# Side-chain replacements in a minibinder against an HPt domain protein

The target is an HPt domain-containing protein from Rhodospirillales.

Target sequence: MPVLMCAWKSPCAGISCSVSSLARCRAALRAEGGHFMPDPTTSIDRRILAALEADTSRELVPELIEVFVKSANTRIDKINHHLAAADLAGIAAEAHALKSSSATFGAGTVRQICAELEARGKLGDHPAVNRLVPELTNALETAKRELAAYVRENAG

Starting binder sequence: DSGFLEGLDRELKIYILALFYRKGEYGLYRKYLDQHVEHDGVDPEEIEREVQEVLEEEEAAAQ

This is the structural model for those sequences.
Amino acid sequence: MPVLMCAWKSPCAGISCSVSSLARCRAALRAEGGHFMPDPTTSIDRRILAALEADTSRELVPELIEVFVKSANTRIDKINHHLAAADLAGIAAEAHALKSSSATFGAGTVRQICAELEARGKLGDHPAVNRLVPELTNALETAKRELAAYVRENAG
Amino acid sequence: DSGFLEGLDRELKIYILALFYRKGEYGLYRKYLDQHVEHDGVDPEEIEREVQEVLEEEEAAAQ
Repeated sequence: MPVLMCAWKSPCAGISCSVSSLARCRAALRAEGGHFMPDPTTSIDRRILAALEADTSRELVPELIEVFVKSANTRIDKINHHLAAADLAGIAAEAHALKSSSATFGAGTVRQICAELEARGKLGDHPAVNRLVPELTNALETAKRELAAYVRENAG
Repeated sequence: DSGFLEGLDRELKIYILALFYRKGEYGLYRKYLDQHVEHDGVDPEEIEREVQEVLEEEEAAAQ
């Protein structure tokens, strides 16, 4: 019976070290300082974006990111309209969709806020929803900046 | 095996498939259309019609 955990034993493949004090600092950021544990609060997971590139192509990734950003902006607009109408079920539905696309594009912080927004919307928790919508908006703006930086860094 | 489209909402899947088609990436288009059909149980002819509608919208918006 296969053990699924063995298949993901080193998600941080490519750890390497160099021999100098500056090289040790860079290696520590990669290996020990950054630690091997996931950072789900990082706005953009570049390993997921690299997997997206592998599944499609380097040339398509910028355009795929643009499709995601356009979709996410539309969802935020809809969330704000639902909030103004006190339609928490509508917010939960939009948050569910944005959660899924954020996971696919490595926007981990947006995904996490969407998950909470979806849950609180389904519960009718108006105070939580009011707090989470501005947080979501801010997280999306940060993700968009990091995605733009990713595209620029990989436009070689 | 989950393709990268699995879990995305239907509308976003359609926009991504339309992107593949518009860029001439017909291999990727077919691959991910087939995965969407198999994993989500959707009608491939309906999906292709929705993709065509998006391509028409994008042409109109480019004016």

All structures and binding outcomes here are computed predictions; none comes from an experiment.

## Trial 1: G7H, I16W, L19R

Making G7H, I16W and L19R in the starting binder, the first parent, gives a large predicted loss. In helix 1, Leu19 lies against target Glu63 and Leu64. Arg19 instead forms salt bridges with target Glu63 and Glu66, but approaches the like-charged Lys70. Trp16 keeps isoleucine's contact with target Leu64 and adds Leu52, Thr104 and Phe105, while His7 preserves a backbone hydrogen bond to target Ser100. The binder shifts, suggesting that the extra bulk or charge fits poorly despite the new contacts.

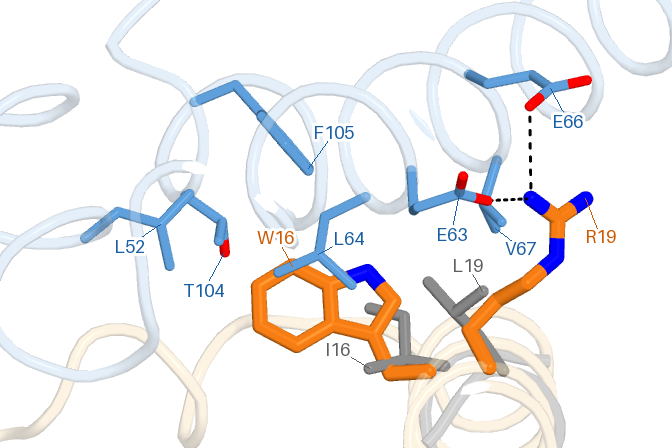
L19R and I16W near target Glu63, Leu64, Glu66 and Phe105, with old side chains gray, new ones orange and target residues blue. Dashes in these pictures mark polar contacts in a single prediction; some don't hold up in repeat predictions, and the text doesn't count them.

## Trial 2: L8M, E25Y, L28I

The replacements L8M, E25Y and L28I are expected to hurt badly. In the binder's loops, Met8 retains leucine's contacts with target Ser101 and Thr104, and Tyr25 stays against target Leu60. In helix 2, Leu28 rests on target Thr56, which Ile28 only grazes. Branching nearer the backbone may loosen this packing, but such modest changes do not fully explain the loss.

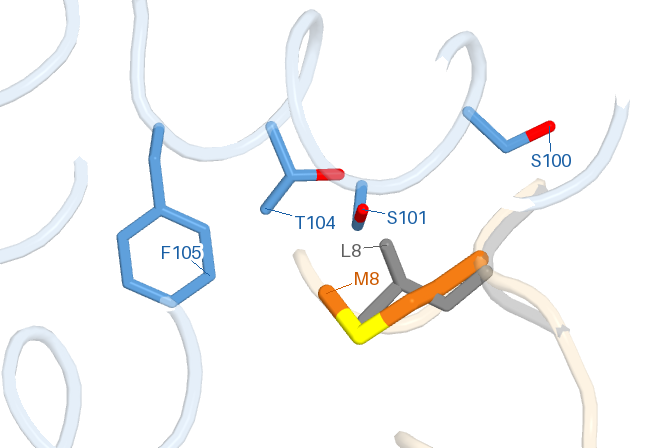
L8M beside target Ser100, Ser101, Thr104 and Phe105.

## Trial 3: D9L, F20Y, R22E

Together, D9L, F20Y and R22E produce a large predicted loss. The variant cannot be placed reliably on the target, so its contacts are unknown. In the parent, loop residue Asp9 pairs with target Arg75, and Phe20 in helix 1 lies against target Thr56, Leu60 and Leu64. A tyrosine hydroxyl may suit that largely nonpolar patch poorly, and Glu22 might repel target Glu63, but neither effect is isolated.

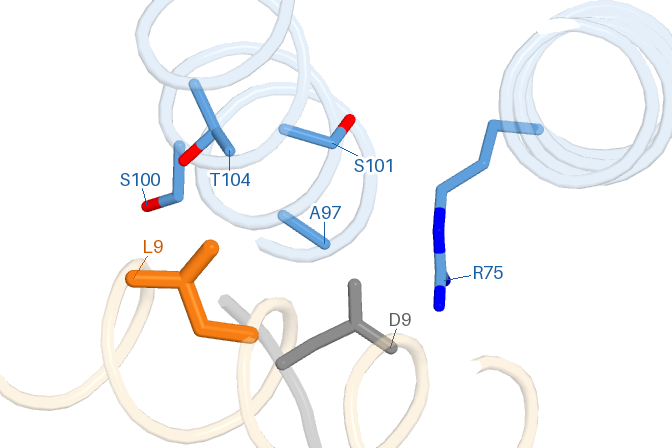
D9L near target Arg75 and Ala97, with the variant laid onto the parent's pose.

## Trial 4: E6V, L19V, F20I

With E6V, L19V and F20I, predicted binding is essentially unchanged, and the parent is retained. Binder position 6 has no lasting contact either way, and Val19 still meets target Glu63 and Leu64. Ile20 keeps target Leu60 but gives up Thr56 and Leu64. New packing may compensate: binder Tyr32 reaches target Thr56, and binder Phe4 reaches target Thr104.

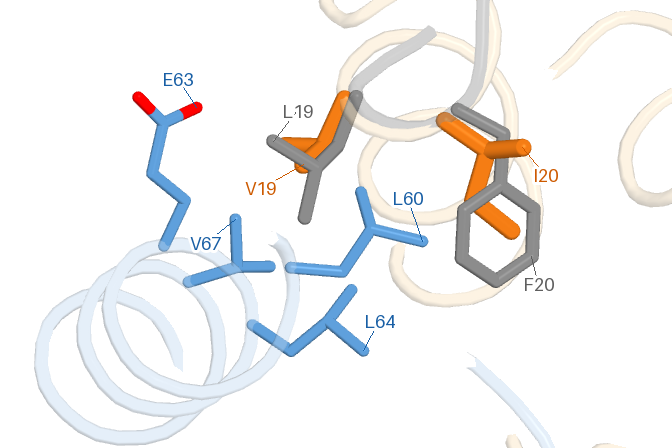
L19V and F20I near target Leu60, Glu63 and Leu64, with the parent laid onto the new pose.

## Trial 5: L8D, L19D, K23L

Combining L8D, L19D and K23L is expected to hurt severely. Asp8 trades leucine's packing against target Ser101 and Thr104 for hydrogen bonds to His96 and Ser100. Asp19 brings a negative charge close to target Glu63, while Leu23 removes lysine's salt bridge to that same residue. The binder moves, and lost nonpolar packing and charge repulsion plausibly both contribute.

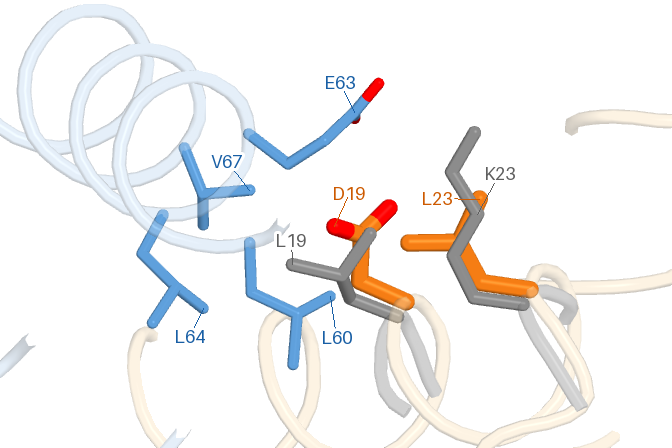
L19D and K23L beside target Leu60, Glu63 and Leu64.

## Trial 6: E11D, Y15D, K23R

The helix 1 replacements E11D, Y15D and K23R yield a predicted gain, and this variant becomes the parent. Like lysine, Arg23 lies along target Leu60 and Glu63 and forms a salt bridge with the latter. The shorter Asp11 loses glutamate's bridge to target Arg75, and position 15 still only brushes target Val67. Arginine's broad charged group may pair better with Glu63, but the contacts offer no clear explanation.

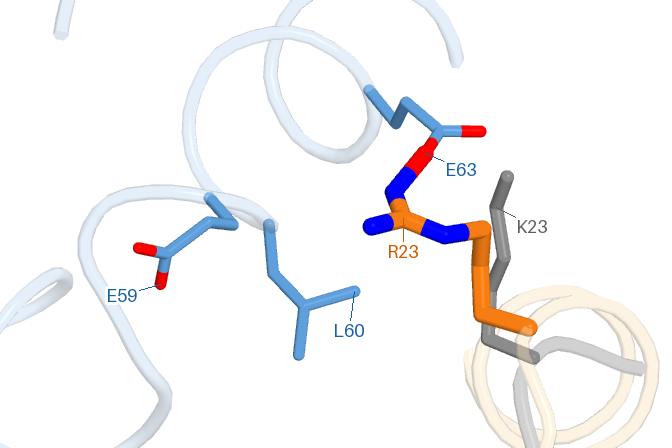
K23R beside target Glu59, Leu60 and Glu63.

## Trial 7: G7Q, D15Y, E25S

Introducing G7Q, D15Y and E25S leads to a predicted loss. Binder positions 7 and 15 remain in marginal contact with target Ser100 and Val67, respectively. Glu25 leans on target Leu60, which the short Ser25 scarcely reaches, and the binder shifts. Reduced packing could matter, as could the removal of negative charge at positions 15 and 25.

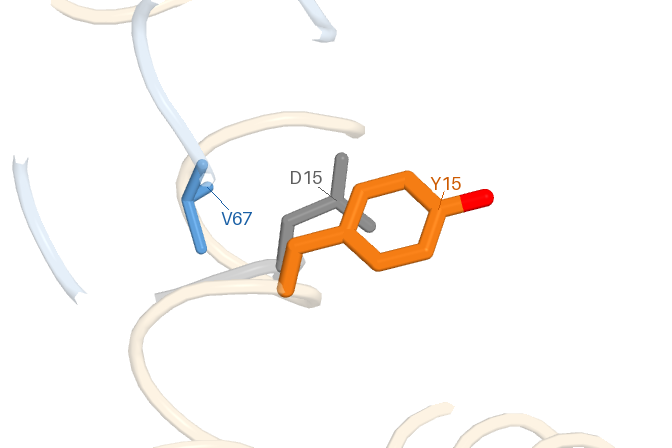
D15Y beside target Val67.

## Trial 8: D9P, H36M, E58Q

The set D9P, H36M and E58Q is expected to help, and all three pass into the parent. Pro9 exchanges aspartate's salt bridge with target Arg75 for packing against Arg75 and Ala97. Binder Asp11 takes over the bridge, while Phe4 and Leu12 gain contact with target Thr104 and Ser101, respectively. Proline restricts the backbone and may steady the loop before helix 1. Binder positions 36 and 58 make no stable target contact, although indirect contributions remain possible.

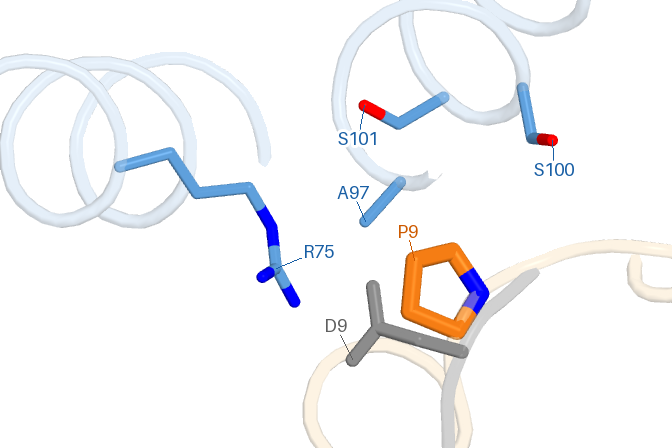
D9P near target Arg75, Ala97, Ser100 and Ser101.

## Trial 9: G7N, R23S, L28F

G7N, R23S and L28F leave predicted binding about level and are not adopted. Ser23 loses arginine's packing and its salt bridge to target Glu63, and binder Leu12 slips off target Ser101. The larger Phe28, however, keeps target Thr56 and adds Leu60, which may offset those losses. Asn7, like glycine, only skims target Ser100.

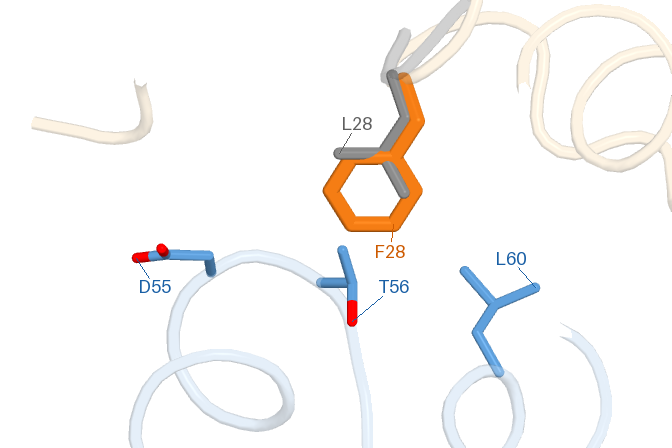
L28F beside target Asp55, Thr56 and Leu60.

## Trial 10: L8R, L12V, R22V

For L8R, L12V and R22V, the result is a large predicted loss. No dependable model of the complex emerges. The parent's Leu8 sits against target Ser101 and Thr104, and its Leu12 against target Val67 and Ser101, whereas its Arg22 hardly meets the target. Placing a charge at position 8 while shortening position 12 may disrupt this shared patch.

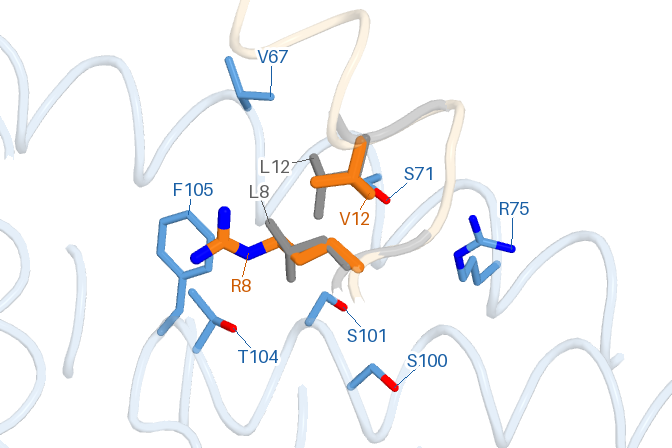
L8R and L12V near target Val67, Ser101 and Thr104, with the variant laid onto the parent's pose.

## Trial 11: F4N, L8K, L12E

The replacements F4N, L8K and L12E are expected to hurt greatly. In the binder's opening loop, Phe4 spans target Leu52, Thr56, Leu64 and Thr104; Asn4 merely grazes Thr104. Lys8 hydrogen-bonds to target Thr104, and Glu12 to target Ser71 and Ser101. The binder shifts, and its Asp15 pairs with target Lys70. Polar groups must shed water to form such bonds, so these probably fail to repay the lost hydrophobic packing.

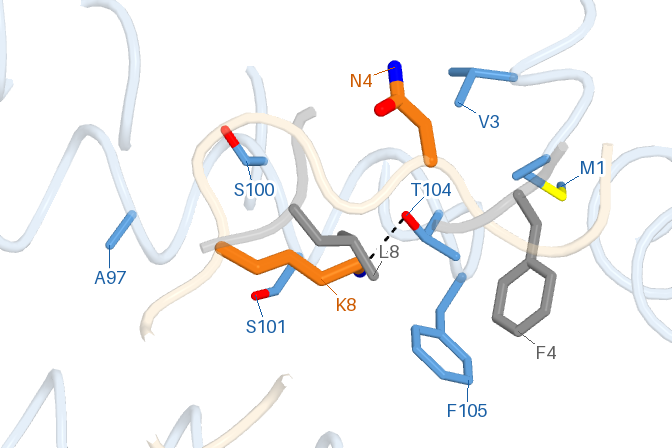
F4N and L8K near target Ser100, Ser101, Thr104 and Phe105.

## Trial 12: D1S, R22K, H39E

Making D1S, R22K and H39E has no appreciable predicted effect, so the parent stands. Binder positions 1 and 39 lack persistent target contacts before and after, and Lys22 loses only arginine's faint touch on target Glu63. The outcome is consistent with changes at or beyond the edge of the interface.

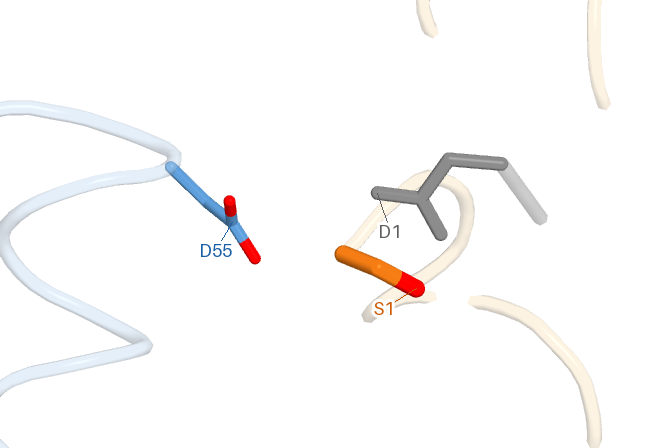
D1S near target Asp55, with the parent laid onto the new pose.

## Trial 13: L5M, Y32H, P44A

L5M, Y32H and P44A bring a predicted gain and are carried forward in the new parent. They lie in the opening loop, helix 2 and helix 3, respectively, and none of the new side chains holds a target contact; Tyr32 had only brushed target Asp55. Binder Leu19 gains target Leu60, while Phe4 and Leu12 lose target Thr104 and Ser101, respectively. These contacts do not explain the gain, which may arise within the binder's own fold.

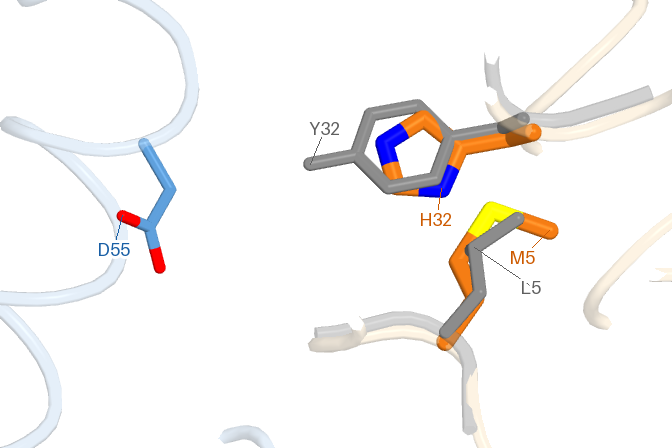
Y32H and L5M, shown with target Asp55.

## Trial 14: D1E, F4T, P9I

With D1E, F4T and P9I, the design suffers a large predicted loss. Thr4 lacks the aromatic ring's packing against target Leu52 and Thr56. Ile9 keeps target Ala97 but loses Arg75, and binder Leu19 leaves target Leu60. Glu1 avoids Asp1's close approach to the like-charged target Asp55, which now pairs with binder Lys31. The lost packing appears to outweigh this improved arrangement of charges.

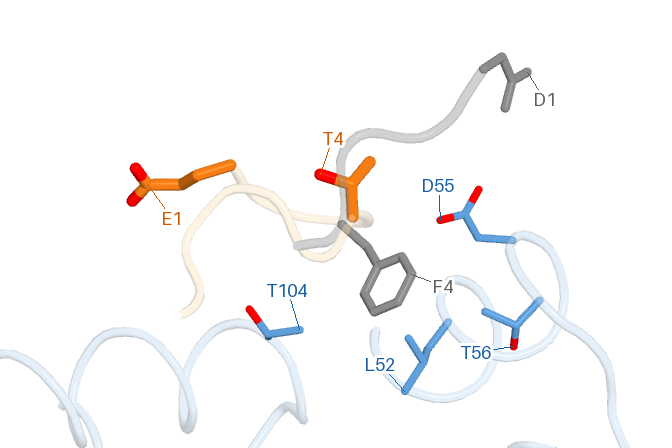
F4T and D1E near target Leu52, Asp55, Thr56 and Thr104.

## Trial 15: D11N, L19M, F20Y

Together, D11N, L19M and F20Y are expected to hurt substantially. Neutral Asn11 reduces the salt bridge with target Arg75 to a hydrogen bond. Met19 keeps leucine's contacts and adds target Val67, while Tyr20 holds target Leu60 but loses Thr56. Trial 6 tolerates losing that bridge and trial 4 that Thr56 contact, so neither is a sufficient explanation. The cost of placing tyrosine's hydroxyl near a nonpolar surface is another possibility.

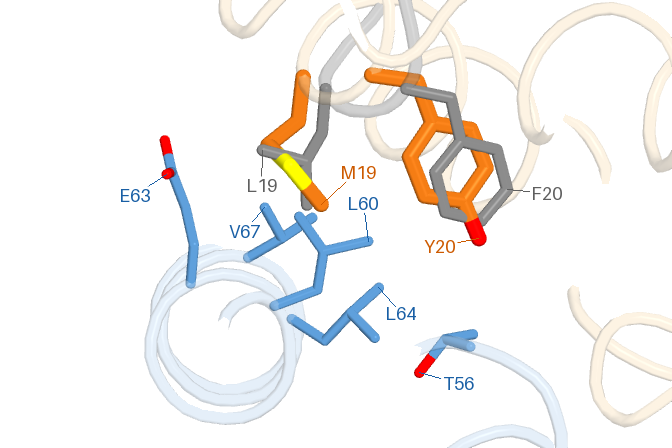
L19M and F20Y beside target Thr56, Leu60, Leu64 and Val67.

## Trial 16: D15Y, R23F, L28E

The combination D15Y, R23F and L28E gives a large predicted loss. The binder's placement is too uncertain to assign contacts. Phe23 cannot reproduce arginine's salt bridge to target Glu63, although trial 9 tolerates its absence. Glu28 puts a charge where leucine rested on target Thr56, next to the acidic Asp55, which may be unfavorable. Tyr15 also appears in the loss in trial 7, but is never tested alone.

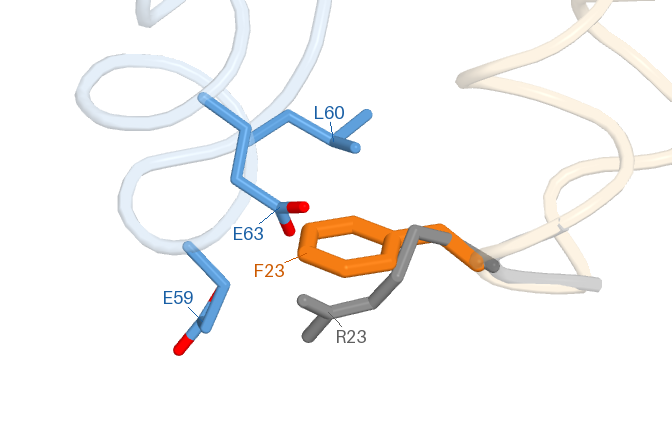
R23F near target Glu59, Leu60 and Glu63, with the variant laid onto the parent's pose.

## The resulting design

The best design is that of trial 13, a large predicted gain over the start. It carries L5M, D9P, E11D, Y15D, K23R, Y32H, H36M, P44A and E58Q, and its interface is modelled with confidence.

Final binder sequence: DSGFMEGLPRDLKIDILALFYRRGEYGLYRKHLDQMVEHDGVDAEEIEREVQEVLEEQEAAAQ

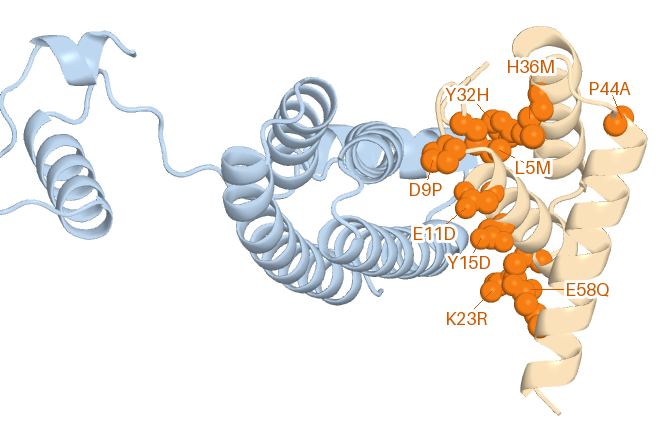
The final complex, with the target pale blue, the binder pale orange and side chains that differ from the start as orange spheres.

## What the target wants from a binder

The predictions favor a hydrophobic center. In the binder's opening loop, aromatic Phe4 covers target Leu52 and Thr56, Leu8 meets target Ser101 and Thr104, and Pro9 rests on target Arg75 and Ala97. The binder's helices supply Leu12, Ile16, Leu19, Phe20 and Leu28 to the target surface formed by Thr56, Leu60, Leu64 and Val67.

Complementary charges border this center in the favored design: binder Asp11 pairs with target Arg75, and binder Arg22 and Arg23 with target Glu63. Individual salt bridges appear more dispensable than the central packing.

The predictions disfavor variants with small polar residues at binder position 4, charges at 8, 12, 19 or 28, tryptophan at 16, or tyrosine at 20. Every variant that replaces Leu8 fares much worse, even with methionine. Because replacements always come in groups, these preferences are inferences, but they consistently favor keeping well-fitted nonpolar side chains over trading them for extra polar bonds.